Side-chain changes in a minibinder against a DUF4145 domain-containing protein

The target is a DUF4145 domain-containing protein from Bacteroidota: MTVHELIEQTADFEKLQQVEQIKLIAFFHCKEHSKEFFETKHIKEEFEKHSLVTPAGITSLIPRMRKSKPPVFILTKNGNSIHRTIKKELEEQYFGSSHKKEVSQTLRDLLNDIQGGEQKRFLEEAISCFEIKSYRAAITMTWLLTIDCLYDYVLNPTRINTFNQAIQSHGKYKKIVVSKKDDFSDIKESDFIELLRVAKLISNDTRKILDEKLGVRNSCAHPNSLDVLDYKAIGFIQDLVINVINKYQ

The starting minibinder is: RRFYFKKDGDKYESGSYDTYKEDDEEYELYDIAKFDGNKMTLYIYVKNKKGTYEEKYVYDRDKKTIS

Here is the predicted structure of the unmutated complex.
Amino acid sequence: MTVHELIEQTADFEKLQQVEQIKLIAFFHCKEHSKEFFETKHIKEEFEKHSLVTPAGITSLIPRMRKSKPPVFILTKNGNSIHRTIKKELEEQYFGSSHKKEVSQTLRDLLNDIQGGEQKRFLEEAISCFEIKSYRAAITMTWLLTIDCLYDYVLNPTRINTFNQAIQSHGKYKKIVVSKKDDFSDIKESDFIELLRVAKLISNDTRKILDEKLGVRNSCAHPNSLDVLDYKAIGFIQDLVINVINKYQ
Amino acid sequence: RRFYFKKDGDKYESGSYDTYKEDDEEYELYDIAKFDGNKMTLYIYVKNKKGTYEEKYVYDRDKKTIS
Repeated sequence: MTVHELIEQTADFEKLQQVEQIKLIAFFHCKEHSKEFFETKHIKEEFEKHSLVTPAGITSLIPRMRKSKPPVFILTKNGNSIHRTIKKELEEQYFGSSHKKEVSQTLRDLLNDIQGGEQKRFLEEAISCFEIKSYRAAITMTWLLTIDCLYDYVLNPTRINTFNQAIQSHGKYKKIVVSKKDDFSDIKESDFIELLRVAKLISNDTRKILDEKLGVRNSCAHPNSLDVLDYKAIGFIQDLVINVINKYQ
Repeated sequence: RRFYFKKDGDKYESGSYDTYKEDDEEYELYDIAKFDGNKMTLYIYVKNKKGTYEEKYVYDRDKKTIS
């Protein structure tokens, strides 16, 4: 990750404390140029290059950062170096396990296929929950998104009459007519999936996926459920986005 | 109302509802996701004849934290 990318990915980077800005810029400057050492002038140049306000006391701040507890920098004959404890913390924070990075990137690539801006933001939030190990939240949000997508699919003028005919044949719901999204609130999700299949608006393979994933969502919400593993959440997100959302959006 | 997707400026909500059986118990489950600026709040409710379990998550997009 470059200094440019650091600044773009950090919300309100310029509002961070000056020592935090210097620490991050020094770390990513060294990473970007494959160097272990830096001089104060290099850090000043990075601030200027990226149109940031250079800390007025940078020449005194860097020596103070060498004397902090824990020290941030160490002075060597080759220049300033980042203290090993701080380097380890920053490497874990920004580059923790290359495997986890690959998984996170694979999930984030799914965002490219989402056509709706609100739905894309919703999926991004689900993936963000996954990235901080909130696997139950990630699963629940992905399910909510999937069902919302299918409601929009059914509300299309070319499909809504077919769906309402399937409702009329259902013993439990035959007095319901769907014309707007609020009208789905009277149909539980397991019956909604069945109605979609009966109406032939989804394939039987899609119904099987939805039934399986509904079981996963229900199990993960349970207070007595076993720990949700990361691979369970990954498969849940990928399968629903690829096989349902992308197909029926 | 058990399911909806509503938008009000930068705020929006989504929710879902189902019932299911597990280990001879009948469960009622619903969840609601609320978005307001940089925060998402997720509520999960699971009910059976013994009571209601509620779980709440607050995700902060800027801090990348959940509570």

All structures and binding effects described here are computed predictions, not laboratory measurements.

1. Changing binder Leu29 to Met is predicted to be affinity-neutral. On the second strand, either side chain rests against target Arg217, Asn218 and Ala221, so the more flexible methionine seems to offer nothing new. The starting design remains the current lead.

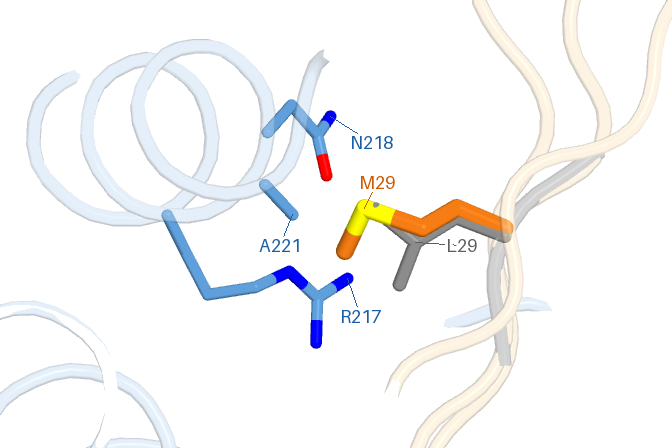
Binder Leu29 to Met beside target Arg217, Asn218 and Ala221, with the old side chain gray, the new one orange and target residues blue. The close-ups each come from a single predicted structure, whose polar contacts are dashed; the text counts only contacts that most of the models share.

2. For the mutant combining binder Ser14 to Phe, Asp18 to Thr and Tyr53 to Lys, the computed verdict is detrimental. In the current lead, Ser14 touches target Phe122, Asp18 hydrogen-bonds to target Ser190, and Tyr53 lies against target Pro223. The mutant cannot be placed reliably on the target, so its contacts are unknown and no single change can be blamed.

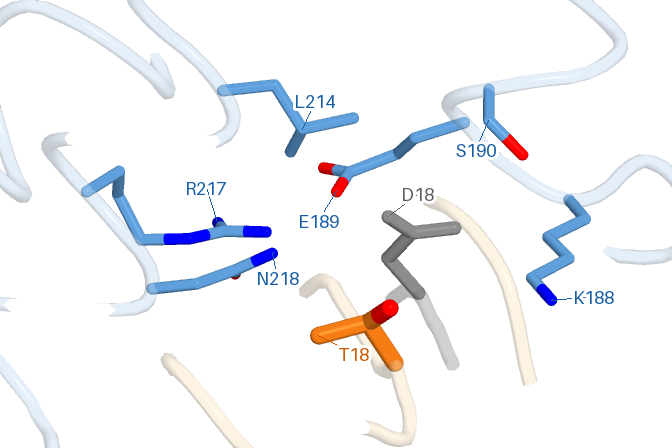
Binder Asp18 to Thr near target Glu189, Ser190 and Leu214.

3. When introduced into this binder, Met40 to Phe impairs predicted binding. The methionine reaches from the third strand to target Met141. A rigid ring may not fit where a flexible chain does, though the mutant's position is too uncertain to confirm this. Methionine stays.

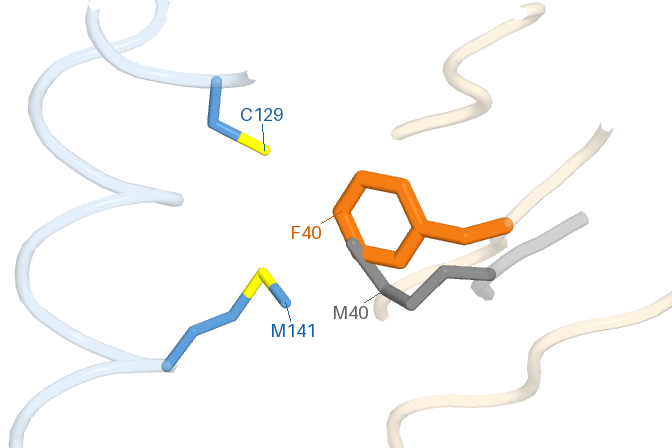
Binder Met40 to Phe with target Cys129 and Met141.

4. Together, binder Tyr12 to Met, Tyr20 to Glu and Asp62 to Glu are modelled as affinity-reducing. Of the original residues, only Tyr20 makes a substantial contact, with target Asn218. Trading that ring for a charge is a plausible cause, but the change is not tested alone and no dependable complex emerges. All three are dropped.

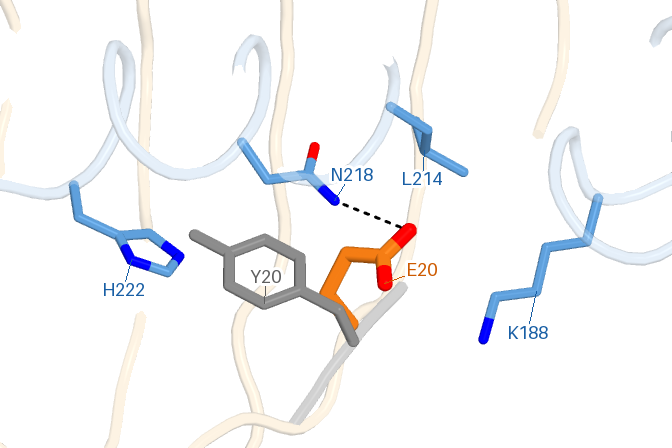
Binder Tyr20 to Glu among target Lys188, Leu214, Asn218 and His222.

5. The mutant carrying binder Phe5 to Tyr, Asp18 to Thr and Tyr53 to Lys is judged detrimental in the prediction. Phe5 normally sits in a loop against target Glu118, Phe122 and Asp148. As with mutant 2, no clear binding mode is found, which casts suspicion on the two shared changes without separating them. The current lead stands.

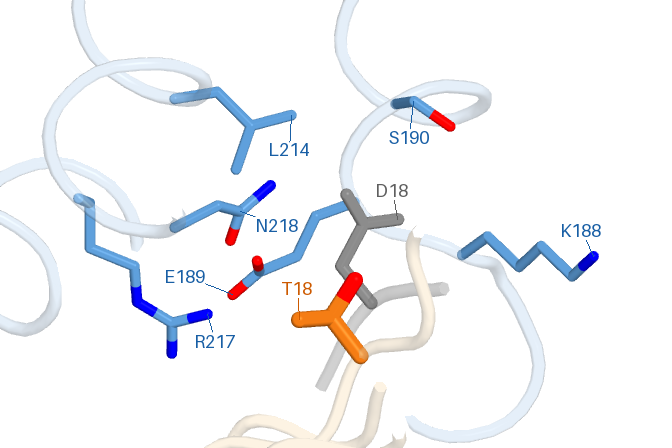
Binder Asp18 to Thr with target Glu189, Ser190, Leu214 and Asn218.

6. In this binder, Glu22 to Tyr improves predicted binding. The glutamate, on the first strand, only grazes target His222, whereas the tyrosine packs against it, probably because a broad ring offers the histidine more surface. Binder Asp18 also gains a hydrogen bond to target Asn218, while binder Phe5 loses contact with target Glu118. This mutant becomes the current lead.

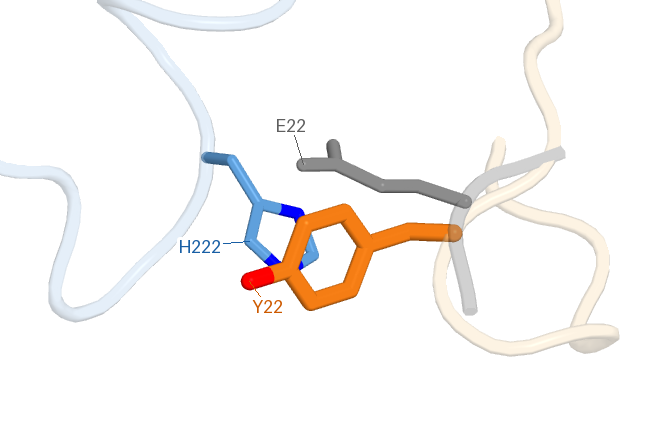
Binder Glu22 to Tyr beside target His222.

7. The combination of binder Tyr4 to Phe, Gly15 to Ala and Tyr22 to Leu is computed to be affinity-reducing. Phe4 keeps the contact with target Lys181 but not Asp182, and Ala15 loses a faint contact with target Leu144. Leu22 still meets target His222, although the hydrogen bond from binder Asp18 to target Asn218 disappears. Any of these losses might contribute, and the changes are discarded.

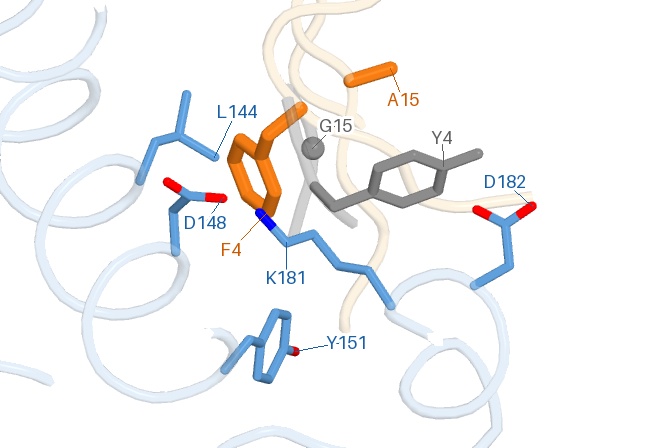
Binder Tyr4 to Phe and Gly15 to Ala with target Leu144, Lys181 and Asp182.

8. For binder Tyr17 to Arg, Asp18 to Thr and Tyr22 to Asp, the predicted verdict is strongly detrimental. All three alter the first strand, where Tyr17 lies along target Lys188, Asp18 bonds to target Ser190 and Asn218, and Tyr22 covers target His222. Arginine might repel the lysine, and aspartate lacks tyrosine's packing surface, but there is no trustworthy complex in which to check either idea. The current lead is kept.

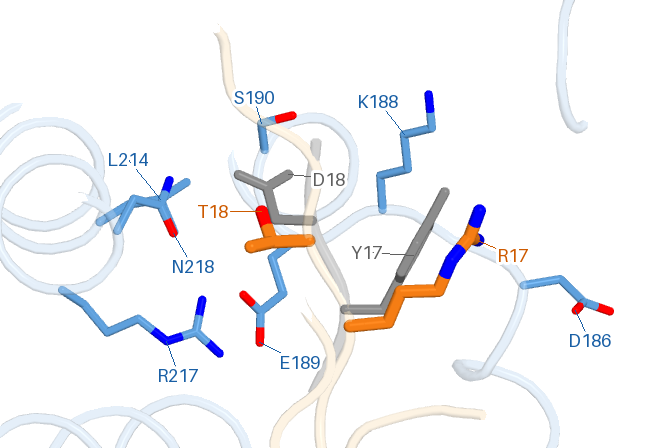
Binder Tyr17 to Arg and Asp18 to Thr near target Lys188, Glu189 and Ser190.

9. Introducing Leu42 to Ala into the binder greatly impairs predicted binding. The leucine projects from the third strand onto helical target residues Ala137 and Thr140, and the mutant finds no well-defined position. This isolated change suggests that the site needs more hydrophobic bulk than a methyl group supplies. Leucine is retained.

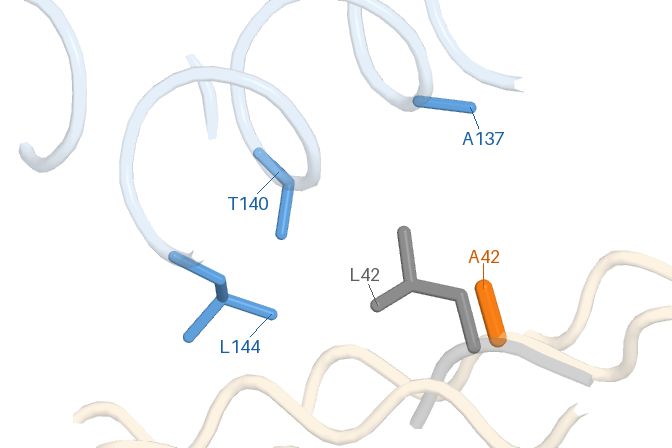
Binder Leu42 to Ala facing target Ala137, Thr140 and Leu144.

10. Binder Ser14 to Tyr, Tyr17 to Trp and Asp31 to Ser are together predicted to be strongly affinity-enhancing. Tyr14 keeps the contact with target Phe122 and extends to target Asp148. Trp17 preserves the packing against target Lys188 and the backbone pairing with target Glu189, and adds contact with target Ile187 and a hydrogen bond to the backbone of target Ser185. Ser31 still touches target Leu144 but gives up target Thr140 and a salt bridge to target Arg217. The larger rings may outweigh that loss, or removing a partly buried charge may itself help; the credit cannot be divided. All three enter the current lead.

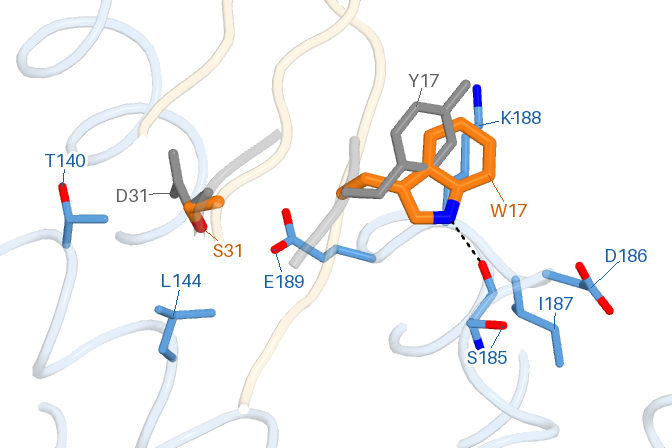
Binder Tyr17 to Trp and Asp31 to Ser with target Thr140, Leu144, Ser185, Ile187 and Lys188.

11. The computed verdict on binder Tyr4 to Glu is beneficial. In the current lead this loop tyrosine only brushes target Asp182, and glutamate puts a like charge near it, which would ordinarily be unfavorable. The local contacts therefore do not explain the gain. Elsewhere, binder Tyr14 picks up target Leu145 and binder Leu42 picks up target Met141, so the effect may be indirect. The change is carried forward.

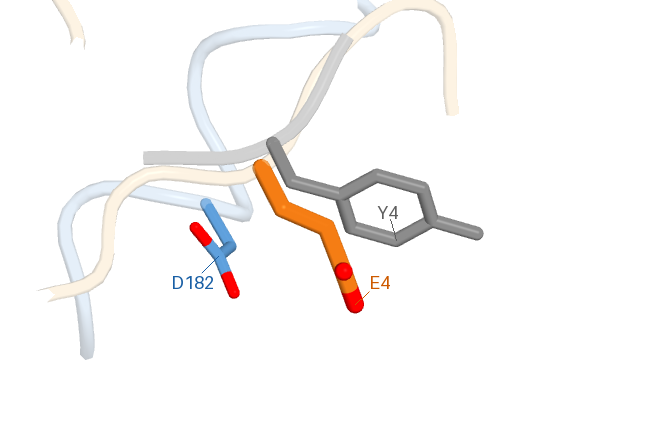
Binder Tyr4 to Glu beside target Asp182.

12. When made together in the binder, Arg1 to Pro, Tyr12 to Asp and Glu55 to Leu leave predicted binding about the same. Salt bridges from Arg1 to target Asp183 and from Glu55 to target Arg136 are lost. Position 12 trades a hydrogen bond with target Lys181 for a salt bridge to target Arg121, near the like charge of target Glu118. New backbone hydrogen bonds from binder Arg2 and Phe3 to target Ser185 may help balance the losses. None of the changes is kept.

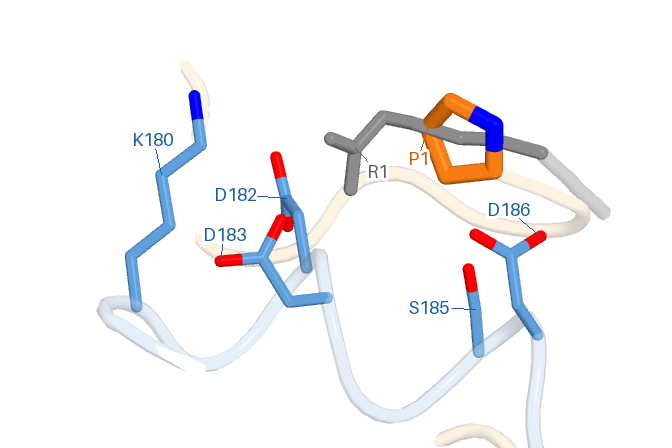
Binder Arg1 to Pro near target Asp182, Asp183, Ser185 and Asp186.

13. Binder Arg61 to Asp is modelled as affinity-reducing. The loop arginine forms salt bridges with target Glu118 and Glu125, despite the nearby target Arg121. Aspartate loses both and sets a negative charge beside Glu125, so the likely cause is attraction replaced by repulsion. Arginine stays.

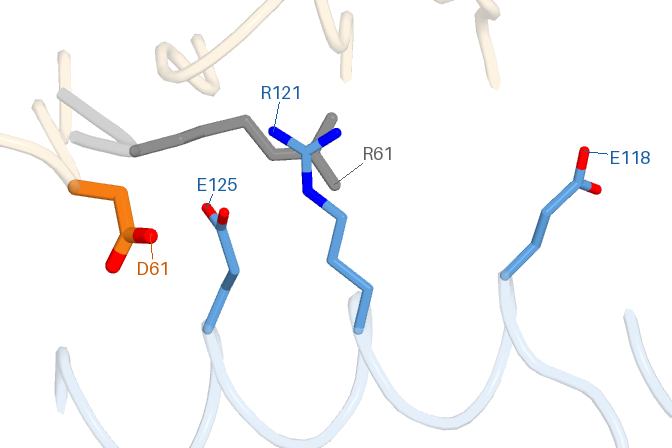
Binder Arg61 to Asp with target Glu118, Arg121 and Glu125.

14. For binder Leu29 to Pro, the predicted verdict is inconsequential. Proline often disrupts strands because it lacks a backbone amide hydrogen, yet here it touches target Arg217 as leucine does. Taken with mutant 1, this suggests a tolerant position. The current lead is unchanged.

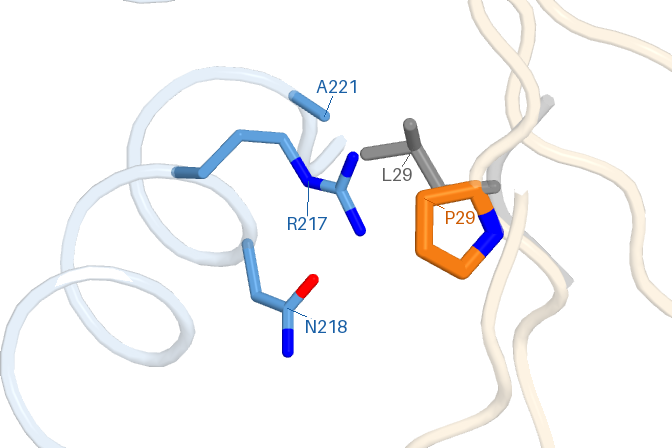
Binder Leu29 to Pro near target Arg217, Asn218 and Ala221.

15. Placed in this binder, Asp18 to Glu has no appreciable effect on predicted binding. Both acids hydrogen-bond to the side chain and backbone of target Ser190, and both sit near the like charge of target Glu189. The longer chain exchanges contact with target Lys188 for target Leu214. Preserved hydrogen bonding probably explains the tolerance, and aspartate remains.

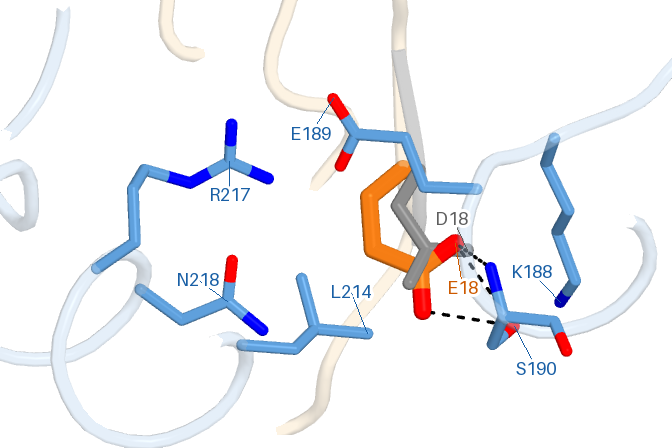
Binder Asp18 to Glu with target Lys188, Glu189, Ser190 and Leu214.

16. Binder Tyr14 to Arg is computed to be affinity-neutral. Arginine still lies against target Phe122 and Asp148 but no longer reaches target Leu144 and Leu145. It forms salt bridges with target Glu118 and Asp148, while approaching the positive target Lys181. Charge pairing appears to compensate for lost hydrophobic contact, and the current lead keeps tyrosine.

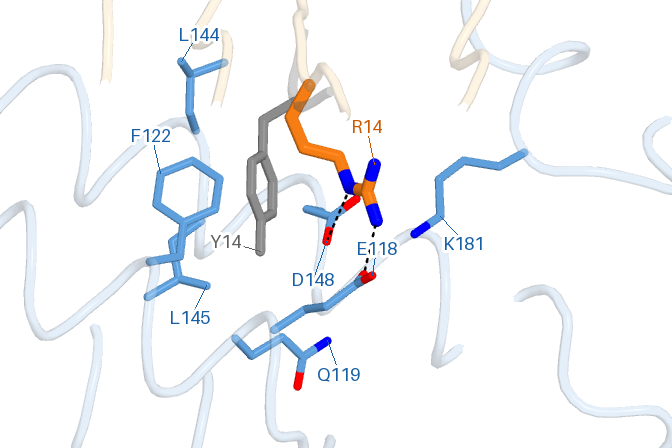
Binder Tyr14 to Arg among target Glu118, Phe122, Leu144, Leu145, Asp148 and Lys181.

17. The change of binder Tyr22 to Arg is judged inconsequential in the prediction. Arginine rests on target His222 as tyrosine does, with no contacts altered elsewhere. Its long chain and flat guanidinium group may substitute for the ring. Tyrosine is retained.

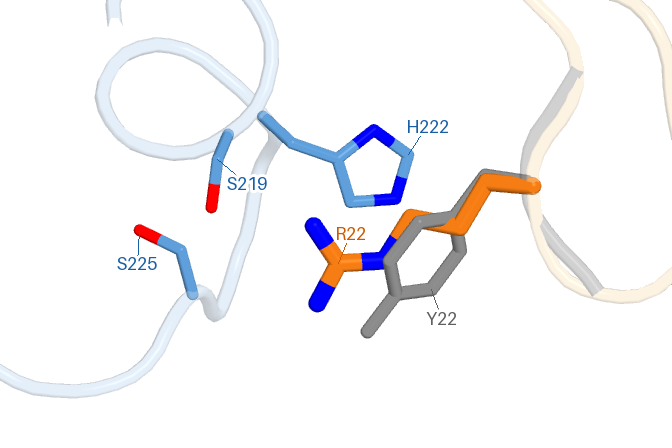
Binder Tyr22 to Arg near target Ser219, His222 and Ser225.

18. When introduced into this binder, Tyr14 to Trp, Trp17 to Arg and Asp18 to Tyr severely impair predicted binding. The original residues cover the patch around target Phe122 and grip target Ser185 and the stretch from Ile187 to Ser190. The mutant has no credible docked arrangement, so the cause is unresolved. Like mutant 8, it combines arginine at binder position 17 with loss of the acid at 18, and it too is discarded.

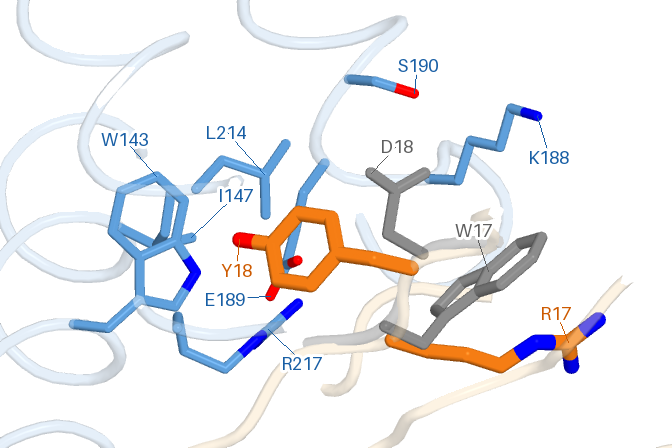
Binder Trp17 to Arg and Asp18 to Tyr, overlaid on the current lead's pose, with target Trp143, Lys188, Glu189 and Ser190.

The best design overall is mutant 11, which is predicted to bind far better than the start. It carries Tyr4 to Glu, Ser14 to Tyr, Tyr17 to Trp, Glu22 to Tyr and Asp31 to Ser.

Its sequence is: RRFEFKKDGDKYEYGSWDTYKYDDEEYELYSIAKFDGNKMTLYIYVKNKKGTYEEKYVYDRDKKTIS

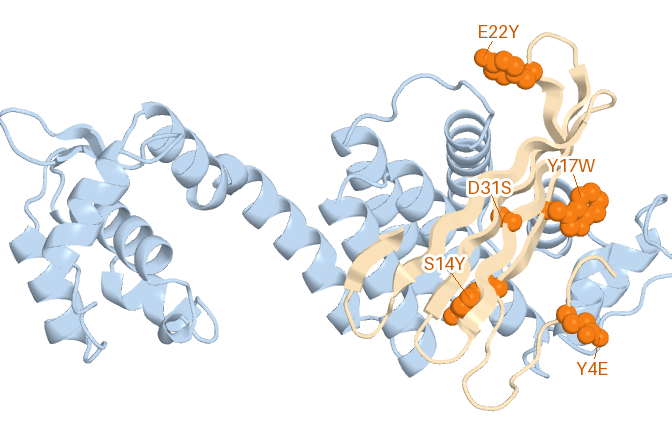
The whole final complex, with the target pale blue, the binder pale orange and side chains that differ from the start as orange spheres.

Against this target, the predictions favor a first strand that pairs with the backbone of target Glu189 and presents large side chains. Binder Tyr14 covers target Phe122, Leu144, Leu145 and Asp148, and binder Trp17 lies on target Ile187 and Lys188, although their benefit is shown only jointly with binder Ser31. Arginine also serves at binder position 14. Binder position 18 suits either acid for hydrogen bonding to target Ser190, and position 22 suits tyrosine or arginine against target His222.

Beyond that strand, the predictions favor binder Leu42 against target Ala137, Thr140 and Met141, a flexible binder Met40 beside it, and a positive charge at binder position 61 for target Glu118 and Glu125. Glutamate is preferred to tyrosine at binder position 4 for unclear reasons, while position 29 is permissive. They argue against shrinking binder Leu42 to alanine, putting phenylalanine at 40 or reversing the charge at 61. On the evidence of combined changes only, they also discourage arginine at 17 and removing the acid at 18.